# An antibody Fv against the response regulator SirA

A tyrosine at the end of a helix is the most distinctive residue of this site on the response regulator SirA from Eubacteriales. Acidic and amide side chains precede it along the helix, and nearby strands contribute a glutamate and an arginine.

Target sequence: MYNSVIVINSETLGRGDDGVGSSLLGVFLRKILASPVRPDAIIFYNSGVKLLTNGSLFLDILNALEQYGVELIACGTCVYKVCGQHSLLVGRISNMDEIGQILLYARKTLTL

Starting Fv: VH: QITLKESGPTLVKPTQTLTLTCTFSGFSLDHRAVAVSWIRQPPGKALEWLASIRRTDQKEYNPSLKSRLTVTKDTSKNQVVLTMTNMDPVDTATYYCARTYKAALDYWGQGTLVTVSS VL: DIQMTQSPSSLSTSVGDRVTITCRASQDVLKVFAWYQQKPGKAPKLLIYDATKLQSGVASRFSGSGSGTDFTFTISSLQPEDVATYFCQQVAFYSSTFGQGTKLEIK

Folding the sequences together gives this model.
């Protein structure tokens, strides 16, 4: 059962300046890591799946969150279509059946 | 009470495959923040992390040993199994299983000494 | 791969003294960092997690500090039962690594 879930659907926090958006995302992820209260999962789809693959600035932070028990769940179609691959450097690939159930039944969902 | 215990052979010949079983109680691998990890320690030397496994069957391996290691789980038996191929005398060590909870190894088994010799 | 440089490798000091052990990571490991105590013939015991937080049941004379690359473990007043080997560990990266250990003895 998932109580708190975060959705990341792009490589940045917010739309506009990509440099600022990338920096803000890094700060936010570090705040989650430092918090005694963390989401049960972070769901990635669309271009957000790039954050879990080679070249991402956030692999270290995301791996640390995973070690703390934050599940990192990527849309498999997105990984294939956006990144051209079937694997991730951190986290796990899932499908819309699981992701949909998580999003529909989570007590709290926050989309960034 | 959380406990973990390693079991398996204590003597292995070079080139053979080592199989160790971690049997645990007082917790399950159903929690997202929980993993079971394998760590070894050669006599008088530093600890070396080998592998970890989580509820979702996600597995992590020490990159220098990845080709020789396999970790699996049987959640119905509260067991985690480590397999290490092509054993060599330098692999002589005490092998521990431990619970990882929120990025720390908070409960350890007593360890089992595995000697690799002819 | 993250290299952990722990110093000193051994230390001999007196009961009541302040003991300081340091670990340096070759890369930023944030604060995802732990310290363990290991007595001869025994499994390691977790003392400090999240770089600074004391594990339940651990004496308050033990403490940890630091973040990023430089971490310090302190025993404020050494007791006879603190004779052990101490290890640091980073957990931030995919391949968790331990320091080489510090053997602590009493003069």
């Amino acid at each position: 059962m998932y109580n708190s879930v975060i959705v990341i659907n792009s490589e940045t926090l917010g739309r506009g300046d990509d440099g600022v958006g990338s920096s803000l995302l890094g700060v936010f992820l570090r705040k989650i890591l430092a918090s005694p209260v963390r989401p049960d999962a972070i769901i990635f789809y669309n271009s957000g799946v790039k954050l879990l693959t080679n070249g991402s600035l956030f692999l270290d932070i995301l791996n640390a969150l995973e070690q703390y028990g934050v599940e990192l769940i990527a849309c498999g179609t997105c990984v294939y279509k956006v990144c051209g691959q079937h694997s991730l450097l951190v986290g796990r690939i899932s499908n819309m059946d699981e992701i949909g159930q998580i999003l529909l039944y989570a007590r709290k969902t926050l989309t960034l | 009470q959380i406990t973990l215990k390693e079991s398996g052979p204590t003597l292995v010949k070079p080139t053979q495959t080592l199989t160790l079983t971690c049997t645990f109680s007082g917790f399950s691998l159903d929690h997202r923040a929980v993993a079971v990890s394998w760590i070894r320690q050669p006599p008088g030397k530093a600890l070396e992390w080998l592998a970890s496994i989580r509820r979702t069957d996600q597995k992590e391996y020490n990159p220098s040993l990845k080709s020789r290691l396999t970790v699996t789980k049987d959640t119905s038996k509260n067991q985690v199994v480590l397999t290490m191929t092509n054993m060599d005398p330098v692999d002589t060590a005490t092998y521990y299983c431990a619970r990882t909870y929120k990025a720390a190894l908070d409960y350890w088994g007593q360890g089992t000494l595995v000697t690799v010799s002819s | 791969d993250i290299q952990m440089t722990q110093s000193p490798s051994s230390l001999s000091t007196s009961v009541g003294d302040r003991v300081t052990i340091t670990c340096r990571a070759s890369q930023d490991v944030l604060k995802v960092f732990a310290w363990y105590q290991q007595k001869p013939g025994k499994a390691p015991k977790l003392l400090i997690y999240d770089a600074t937080k004391l594990q339940s049941g651990v004496a308050s004379r033990f403490s940890g500090s630091g973040s990023g690359t430089d971490f310090t473990f302190t025993i404020s007043s050494l007791q006879p039962e603190d004779v052990a080997t101490y290890f640091c560990q980073q957990v931030a990266f995919y391949s968790s690594t331990f320091g080489q250990g510090t053997k602590l003895e009493i003069k």

Every structure here was a computer model, and every effect on binding was predicted from those models, not measured. Numbering is sequential along each chain. Antibody residues carry a VH or VL label, and unlabelled residues belong to the target. Each mutant was compared with the parent, meaning the best design up to that point.

## 1. VL A92N

VL A92N, in CDR-L3, was predicted to be tolerated, and the parent stayed as it was. The alanine had hydrogen-bonded through its backbone to target Asn63. The asparagine lost that bond and only grazed Asp60 and Asn63, so its amide apparently found no useful partner.

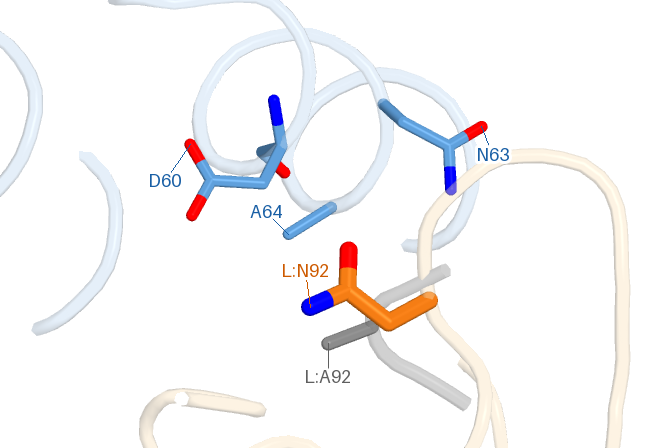
VL A92N beside target Asp60, Asn63 and Ala64, with the old side chain in gray, the new one in orange and target residues in blue. These views use one predicted model apiece and draw its polar contacts as dashes; the text follows the consensus of the predictions, so the two can differ.

## 2. VL A92L

At the same position, VL A92L was predicted to be advantageous and was carried forward. The backbone bond to Asn63 gave way to packing against Asp60, probably because leucine could reach helix surface that alanine could not. Contacts also shifted elsewhere: VH Arg32 gained a hydrogen bond to the Gly69 backbone, while VH Glu60 lost one to Gln67.

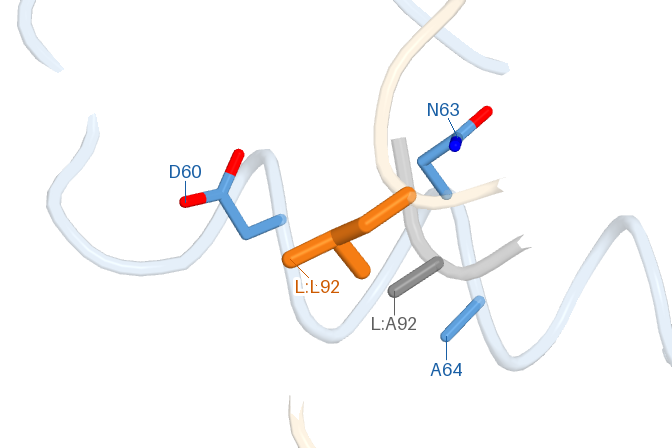
VL A92L with target Asp60, Asn63 and Ala64.

## 3. VH R32N, VL D50L and VL L92Y

Combining VH R32N, VL D50L and VL L92Y was predicted to be severely damaging, and the mutant was dropped. It could not be placed reliably on the target, so only the old contacts offered clues.

VH Arg32, in CDR-H1, had formed a salt bridge with Asp40, bonded to the Gly69 backbone and rested against Glu71. VL Asp50, in CDR-L2, had hydrogen-bonded to Tyr68, and VL Leu92 had lain against Asp60. Removing two polar anchors while enlarging a packing residue plausibly disrupted the fit, but no single mutation could be blamed.

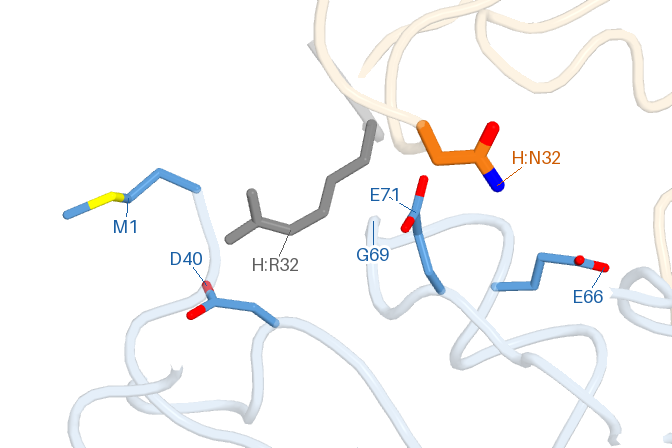
VH R32N, with the mutant laid onto the parent's pose, near target Met1, Asp40, Glu66, Gly69 and Glu71.

## 4. VL F93G

VL F93G was predicted to be neutral and was not adopted. This CDR-L3 phenylalanine had packed against Leu59 and Asn63, whereas glycine scarcely reached the target. New contacts, from VL Leu30 to Arg30 and from the VL Val91 backbone to Gln67, may have offset the missing ring.

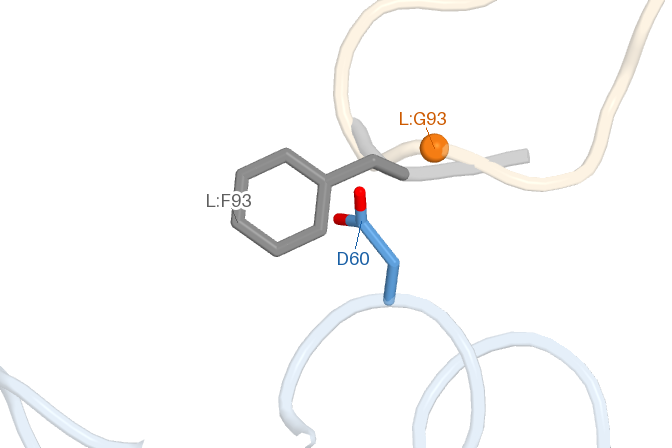
VL F93G near target Asp60, with the parent laid onto the mutant's pose.

## 5. VH T56Y

The CDR-H2 mutation VH T56Y was predicted to be advantageous and gave the next parent. Both threonine and tyrosine packed against Arg92, on a target strand. An aromatic ring offers a broad face to arginine's flat guanidinium group, which may have improved this existing contact. Nearby, VH Arg54 gained packing against Glu66.

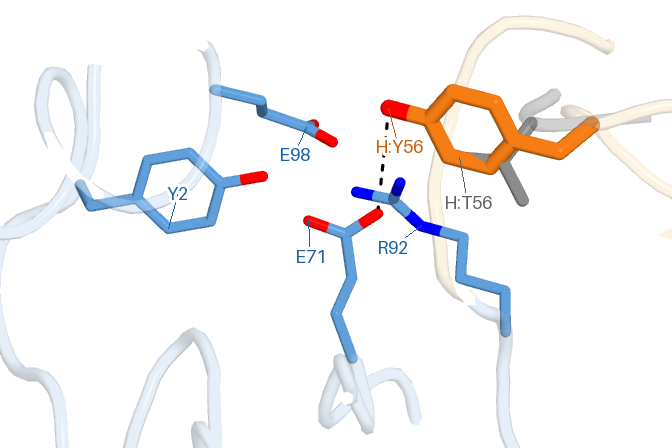
VH T56Y among target Tyr2, Glu71, Arg92 and Glu98.

## 6. VH E60R

Reversing a CDR-H2 charge with VH E60R was predicted to be advantageous, and the mutation was kept. The glutamate had no stable contact in the parent, and in the starting design it had sat close to the similarly charged Glu66. Arginine formed a salt bridge with Glu66 and lay against Val90. The complementary charge probably explained the gain, which came even though VL Leu92 lost its packing against Asp60.

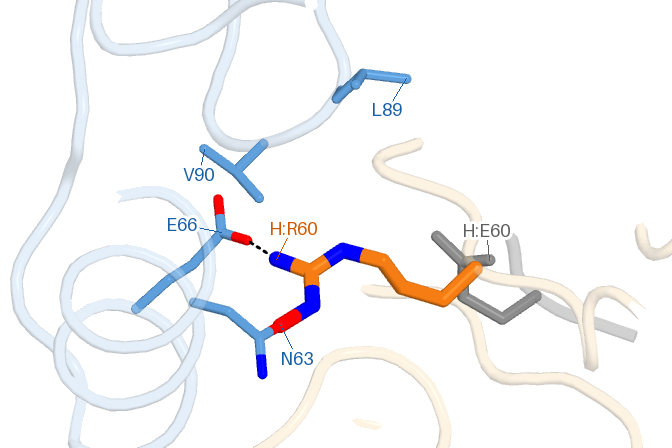
VH E60R with target Asn63, Glu66, Leu89 and Val90.

## 7. VL F93G

On the updated parent, VL F93G was again predicted to be tolerated, and again was not kept. Here the ring had rested against Asp60, and glycine traded that contact for a backbone hydrogen bond to Asn63. Neutral results in two backgrounds suggested that the ring was dispensable.

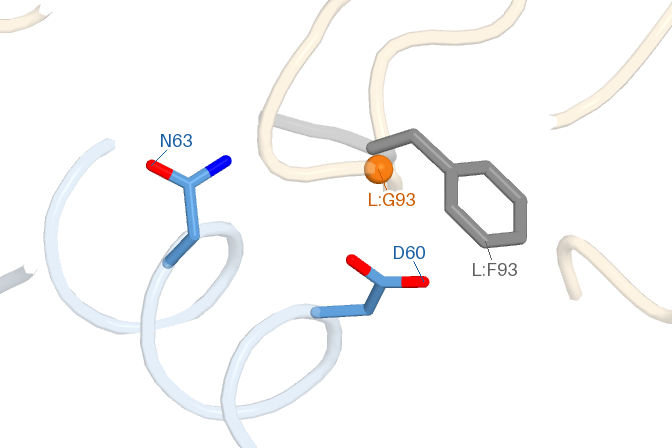
VL F93G beside target Asp60 and Asn63.

## 8. VH H31T, VH Q58R and VL Y94L

Together, VH H31T, VH Q58R and VL Y94L were predicted to be neutral, leaving the parent in place. Neither residue at VH position 31 engaged the target consistently. VH Gln58 had packed against Arg92, while its replacement bonded to the backbone of Leu89 and Gly91 in the adjoining loop. VL Leu94 settled against Asn63, which the tyrosine had only brushed.

Meanwhile, VH Arg32, VH Arg54 and VH Ala103 lost hydrogen bonds to the target backbone, so gains and losses may have cancelled.

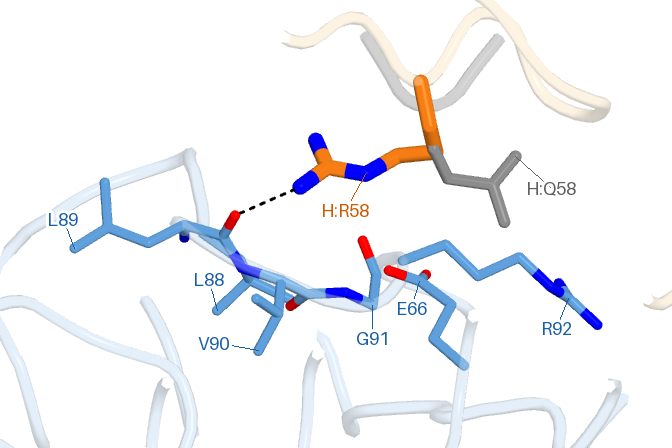
VH Q58R with target Glu66 and the stretch from Leu88 to Arg92.

## 9. VH R54S, VH R60Y and VL F93N

The set VH R54S, VH R60Y and VL F93N was predicted to be damaging and went no further. VH Arg54 had packed against Glu66 and bonded to its backbone, but serine made no lasting contact. VH Tyr60 offered Glu66 a hydrogen bond in place of the salt bridge. VL Asn93 gained a hydrogen bond to Asp60. Losing both arginines around Glu66 was the likeliest cause, although the mutations were not separated.

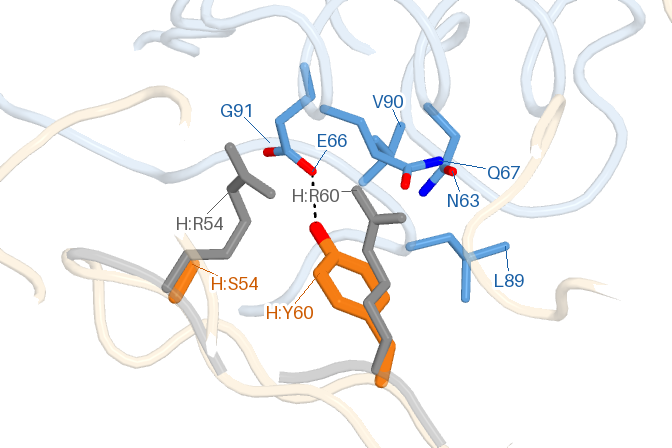
VH R60Y and VH R54S with target Asn63, Glu66, Gln67, Leu89, Val90 and Gly91.

## 10. VH Y56D

VH Y56D was predicted to be severely damaging, so the tyrosine stayed. Aspartate still packed against Arg92 and even formed a salt bridge with it, but it also brought a negative charge close to Glu71. That repulsion, the loss of the ring and the cost of stripping water from a carboxylate probably outweighed the new ion pair.

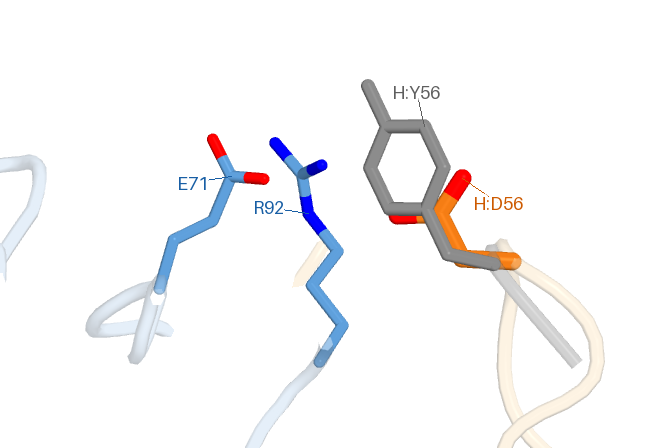
VH Y56D beside target Glu71 and Arg92.

## 11. VH A33T, VH T100Q and VL F93E

Introducing VH A33T, VH T100Q and VL F93E was predicted to be damaging, and none was retained. VH Thr33 stayed as marginal to the interface as the alanine had been. In CDR-H3, VH Gln100 turned a glancing contact with Gln67 into a hydrogen bond. VL Glu93, however, put an acid beside Asp60, where the phenylalanine had packed. Since glycine was tolerated there, repulsion seemed a better explanation than loss of the ring, though the VH mutations could also have contributed.

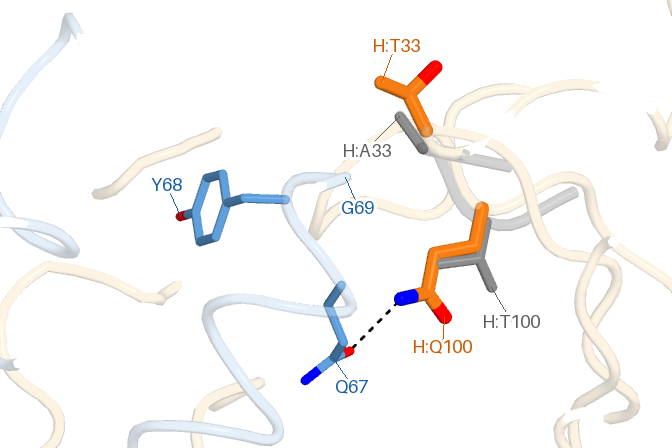
VH A33T and VH T100Q near target Gln67, Tyr68 and Gly69.

## 12. VH Y56F

Removing a hydroxyl with VH Y56F was predicted to be tolerated, and the parent was unchanged. Phenylalanine packed against Arg92 as tyrosine had. Set beside the poorer results for threonine and aspartate, this pointed to the aromatic ring as the useful feature.

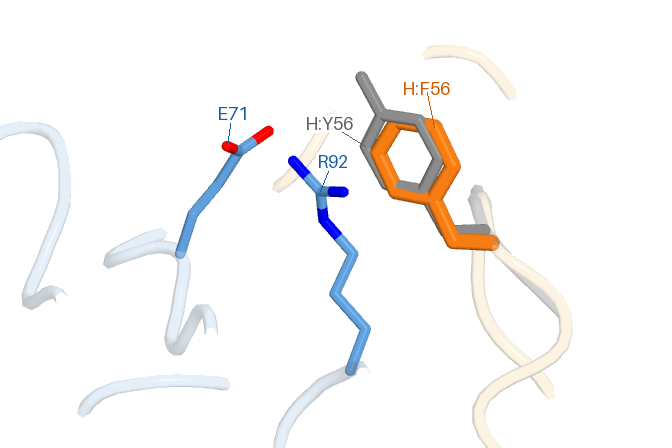
VH Y56F with target Glu71 and Arg92.

## 13. VH R55L, VL D50Y and VL L92V

VH R55L, VL D50Y and VL L92V were jointly predicted to be damaging and were set aside. VH Leu55 lost the arginine's salt bridge with Glu71 and found no steady substitute. VL Tyr50 still lay against Tyr68 but lacked the aspartate's hydrogen bond. VL Val92 kept the backbone bond to Asn63 and added packing against Asp60. The lost polar contacts were therefore the main suspects, though neither was tested alone here.

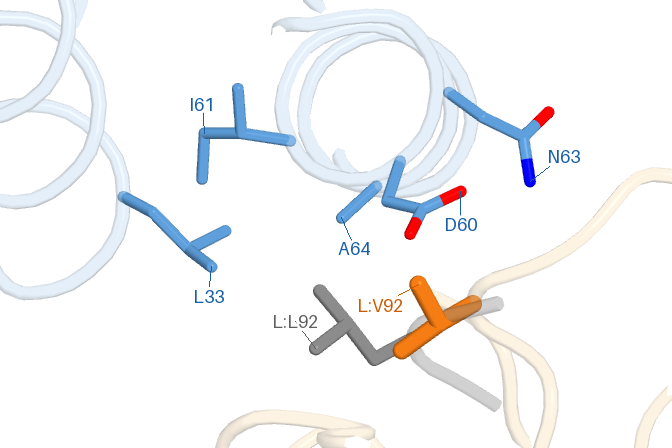
VL L92V among target Leu33, Asp60, Ile61, Asn63 and Ala64.

## 14. VL D50P

On its own, VL D50P was predicted to be damaging, and the aspartate was retained. Proline hardly touched Tyr68, giving up both the hydrogen bond and the packing. VL Tyr49 bonded to Tyr68 instead, but VH Ala103 and VL Val91 lost their backbone bonds to Gln67. The aspartate thus appeared to help seat the end of the helix, although proline's rigid backbone may have added its own penalty.

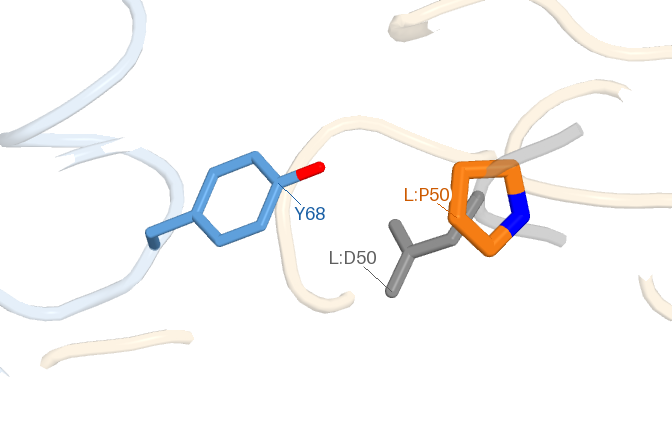
VL D50P beside target Tyr68.

## 15. VL V91S, VL F93G and VL Y94L

Changing CDR-L3 with VL V91S, VL F93G and VL Y94L was predicted to be advantageous, and all three entered the parent. VL Ser91 kept valine's backbone bond to Gln67. VL Gly93 exchanged packing against Asp60 for a backbone bond to Asn63, and VL Leu94 packed against Asn63 where tyrosine had made only light contact. VL Leu92 also regained its contact with Asp60, and VH Gln58 bonded to Glu66.

Smaller side chains may have let the loop fit the helix more closely. The credit belonged to the combination, since VL F93G alone had been neutral and the other two were never isolated.

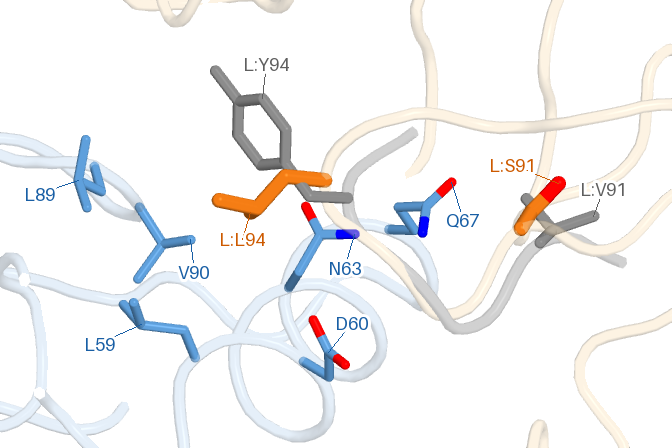
VL Y94L and VL V91S with target Leu59, Asp60, Asn63, Gln67, Leu89 and Val90.

## 16. VL L92I

VL L92I was predicted to be tolerated and did not displace the parent. Isoleucine reproduced both leucine's packing against Asp60 and its backbone bond to Asn63, suggesting that the branching of the side chain mattered little.

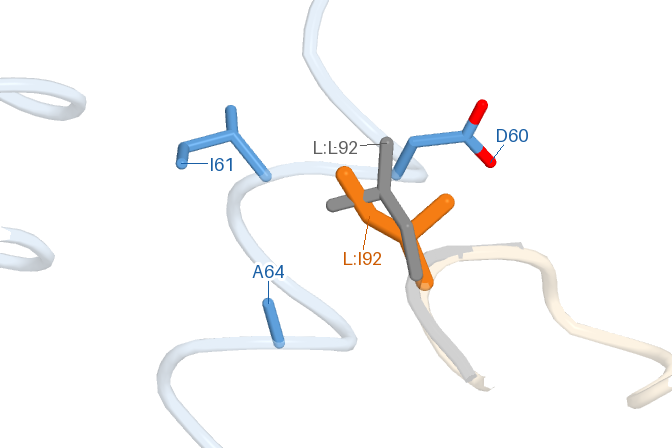
VL L92I near target Asp60, Ile61 and Ala64.

## The resulting design and what the predictions favored

The best design was mutant 15, carrying VH T56Y and E60R with VL V91S, A92L, F93G and Y94L. Its predicted binding was far better than that of the starting Fv, and its interface was modelled with confidence.

Final Fv: VH: QITLKESGPTLVKPTQTLTLTCTFSGFSLDHRAVAVSWIRQPPGKALEWLASIRRYDQKRYNPSLKSRLTVTKDTSKNQVVLTMTNMDPVDTATYYCARTYKAALDYWGQGTLVTVSS VL: DIQMTQSPSSLSTSVGDRVTITCRASQDVLKVFAWYQQKPGKAPKLLIYDATKLQSGVASRFSGSGSGTDFTFTISSLQPEDVATYFCQQSLGLSSTFGQGTKLEIK

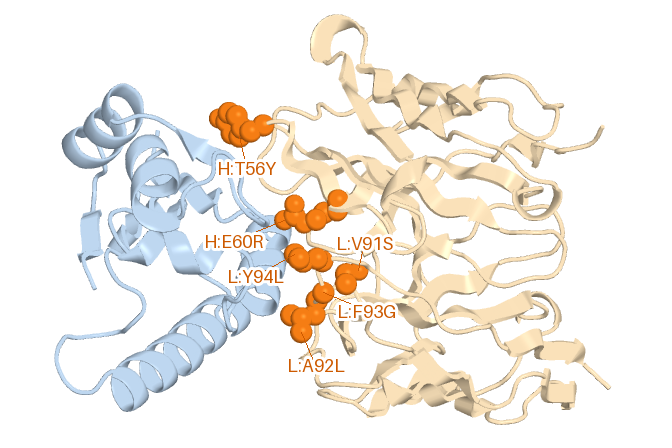
The whole final complex, with the target in pale blue, the Fv in pale orange and side chains that differ from the start as orange spheres.

On VH, the predictions favored arginines facing the target's acids: VH Arg32 at Asp40, VH Arg55 at Glu71, and VH Arg54 and VH Arg60 at Glu66. Only VH Arg60 was tested alone, so the case for the others rested on contacts and combined mutants. Target Arg92 was best met by an aromatic ring, tyrosine or phenylalanine, at VH position 56.

Along the helix, they favored VL Asp50 as a hydrogen-bond partner for Tyr68, with VL Val32, VH Lys102 and VH Ala103 packed around that tyrosine. CDR-L3 did best with leucine or isoleucine at VL position 92, alongside the combination of VL Ser91, VL Gly93 and VL Leu94, with its backbone bonding to Asn63 and Gln67.

The predictions argued against stripping away the VH arginines, replacing VL Asp50, or placing an acid near Glu71 or, less certainly, Asp60. They favored charges that suited all their target neighbors, since even a new salt bridge to Arg92 did not rescue an aspartate beside Glu71.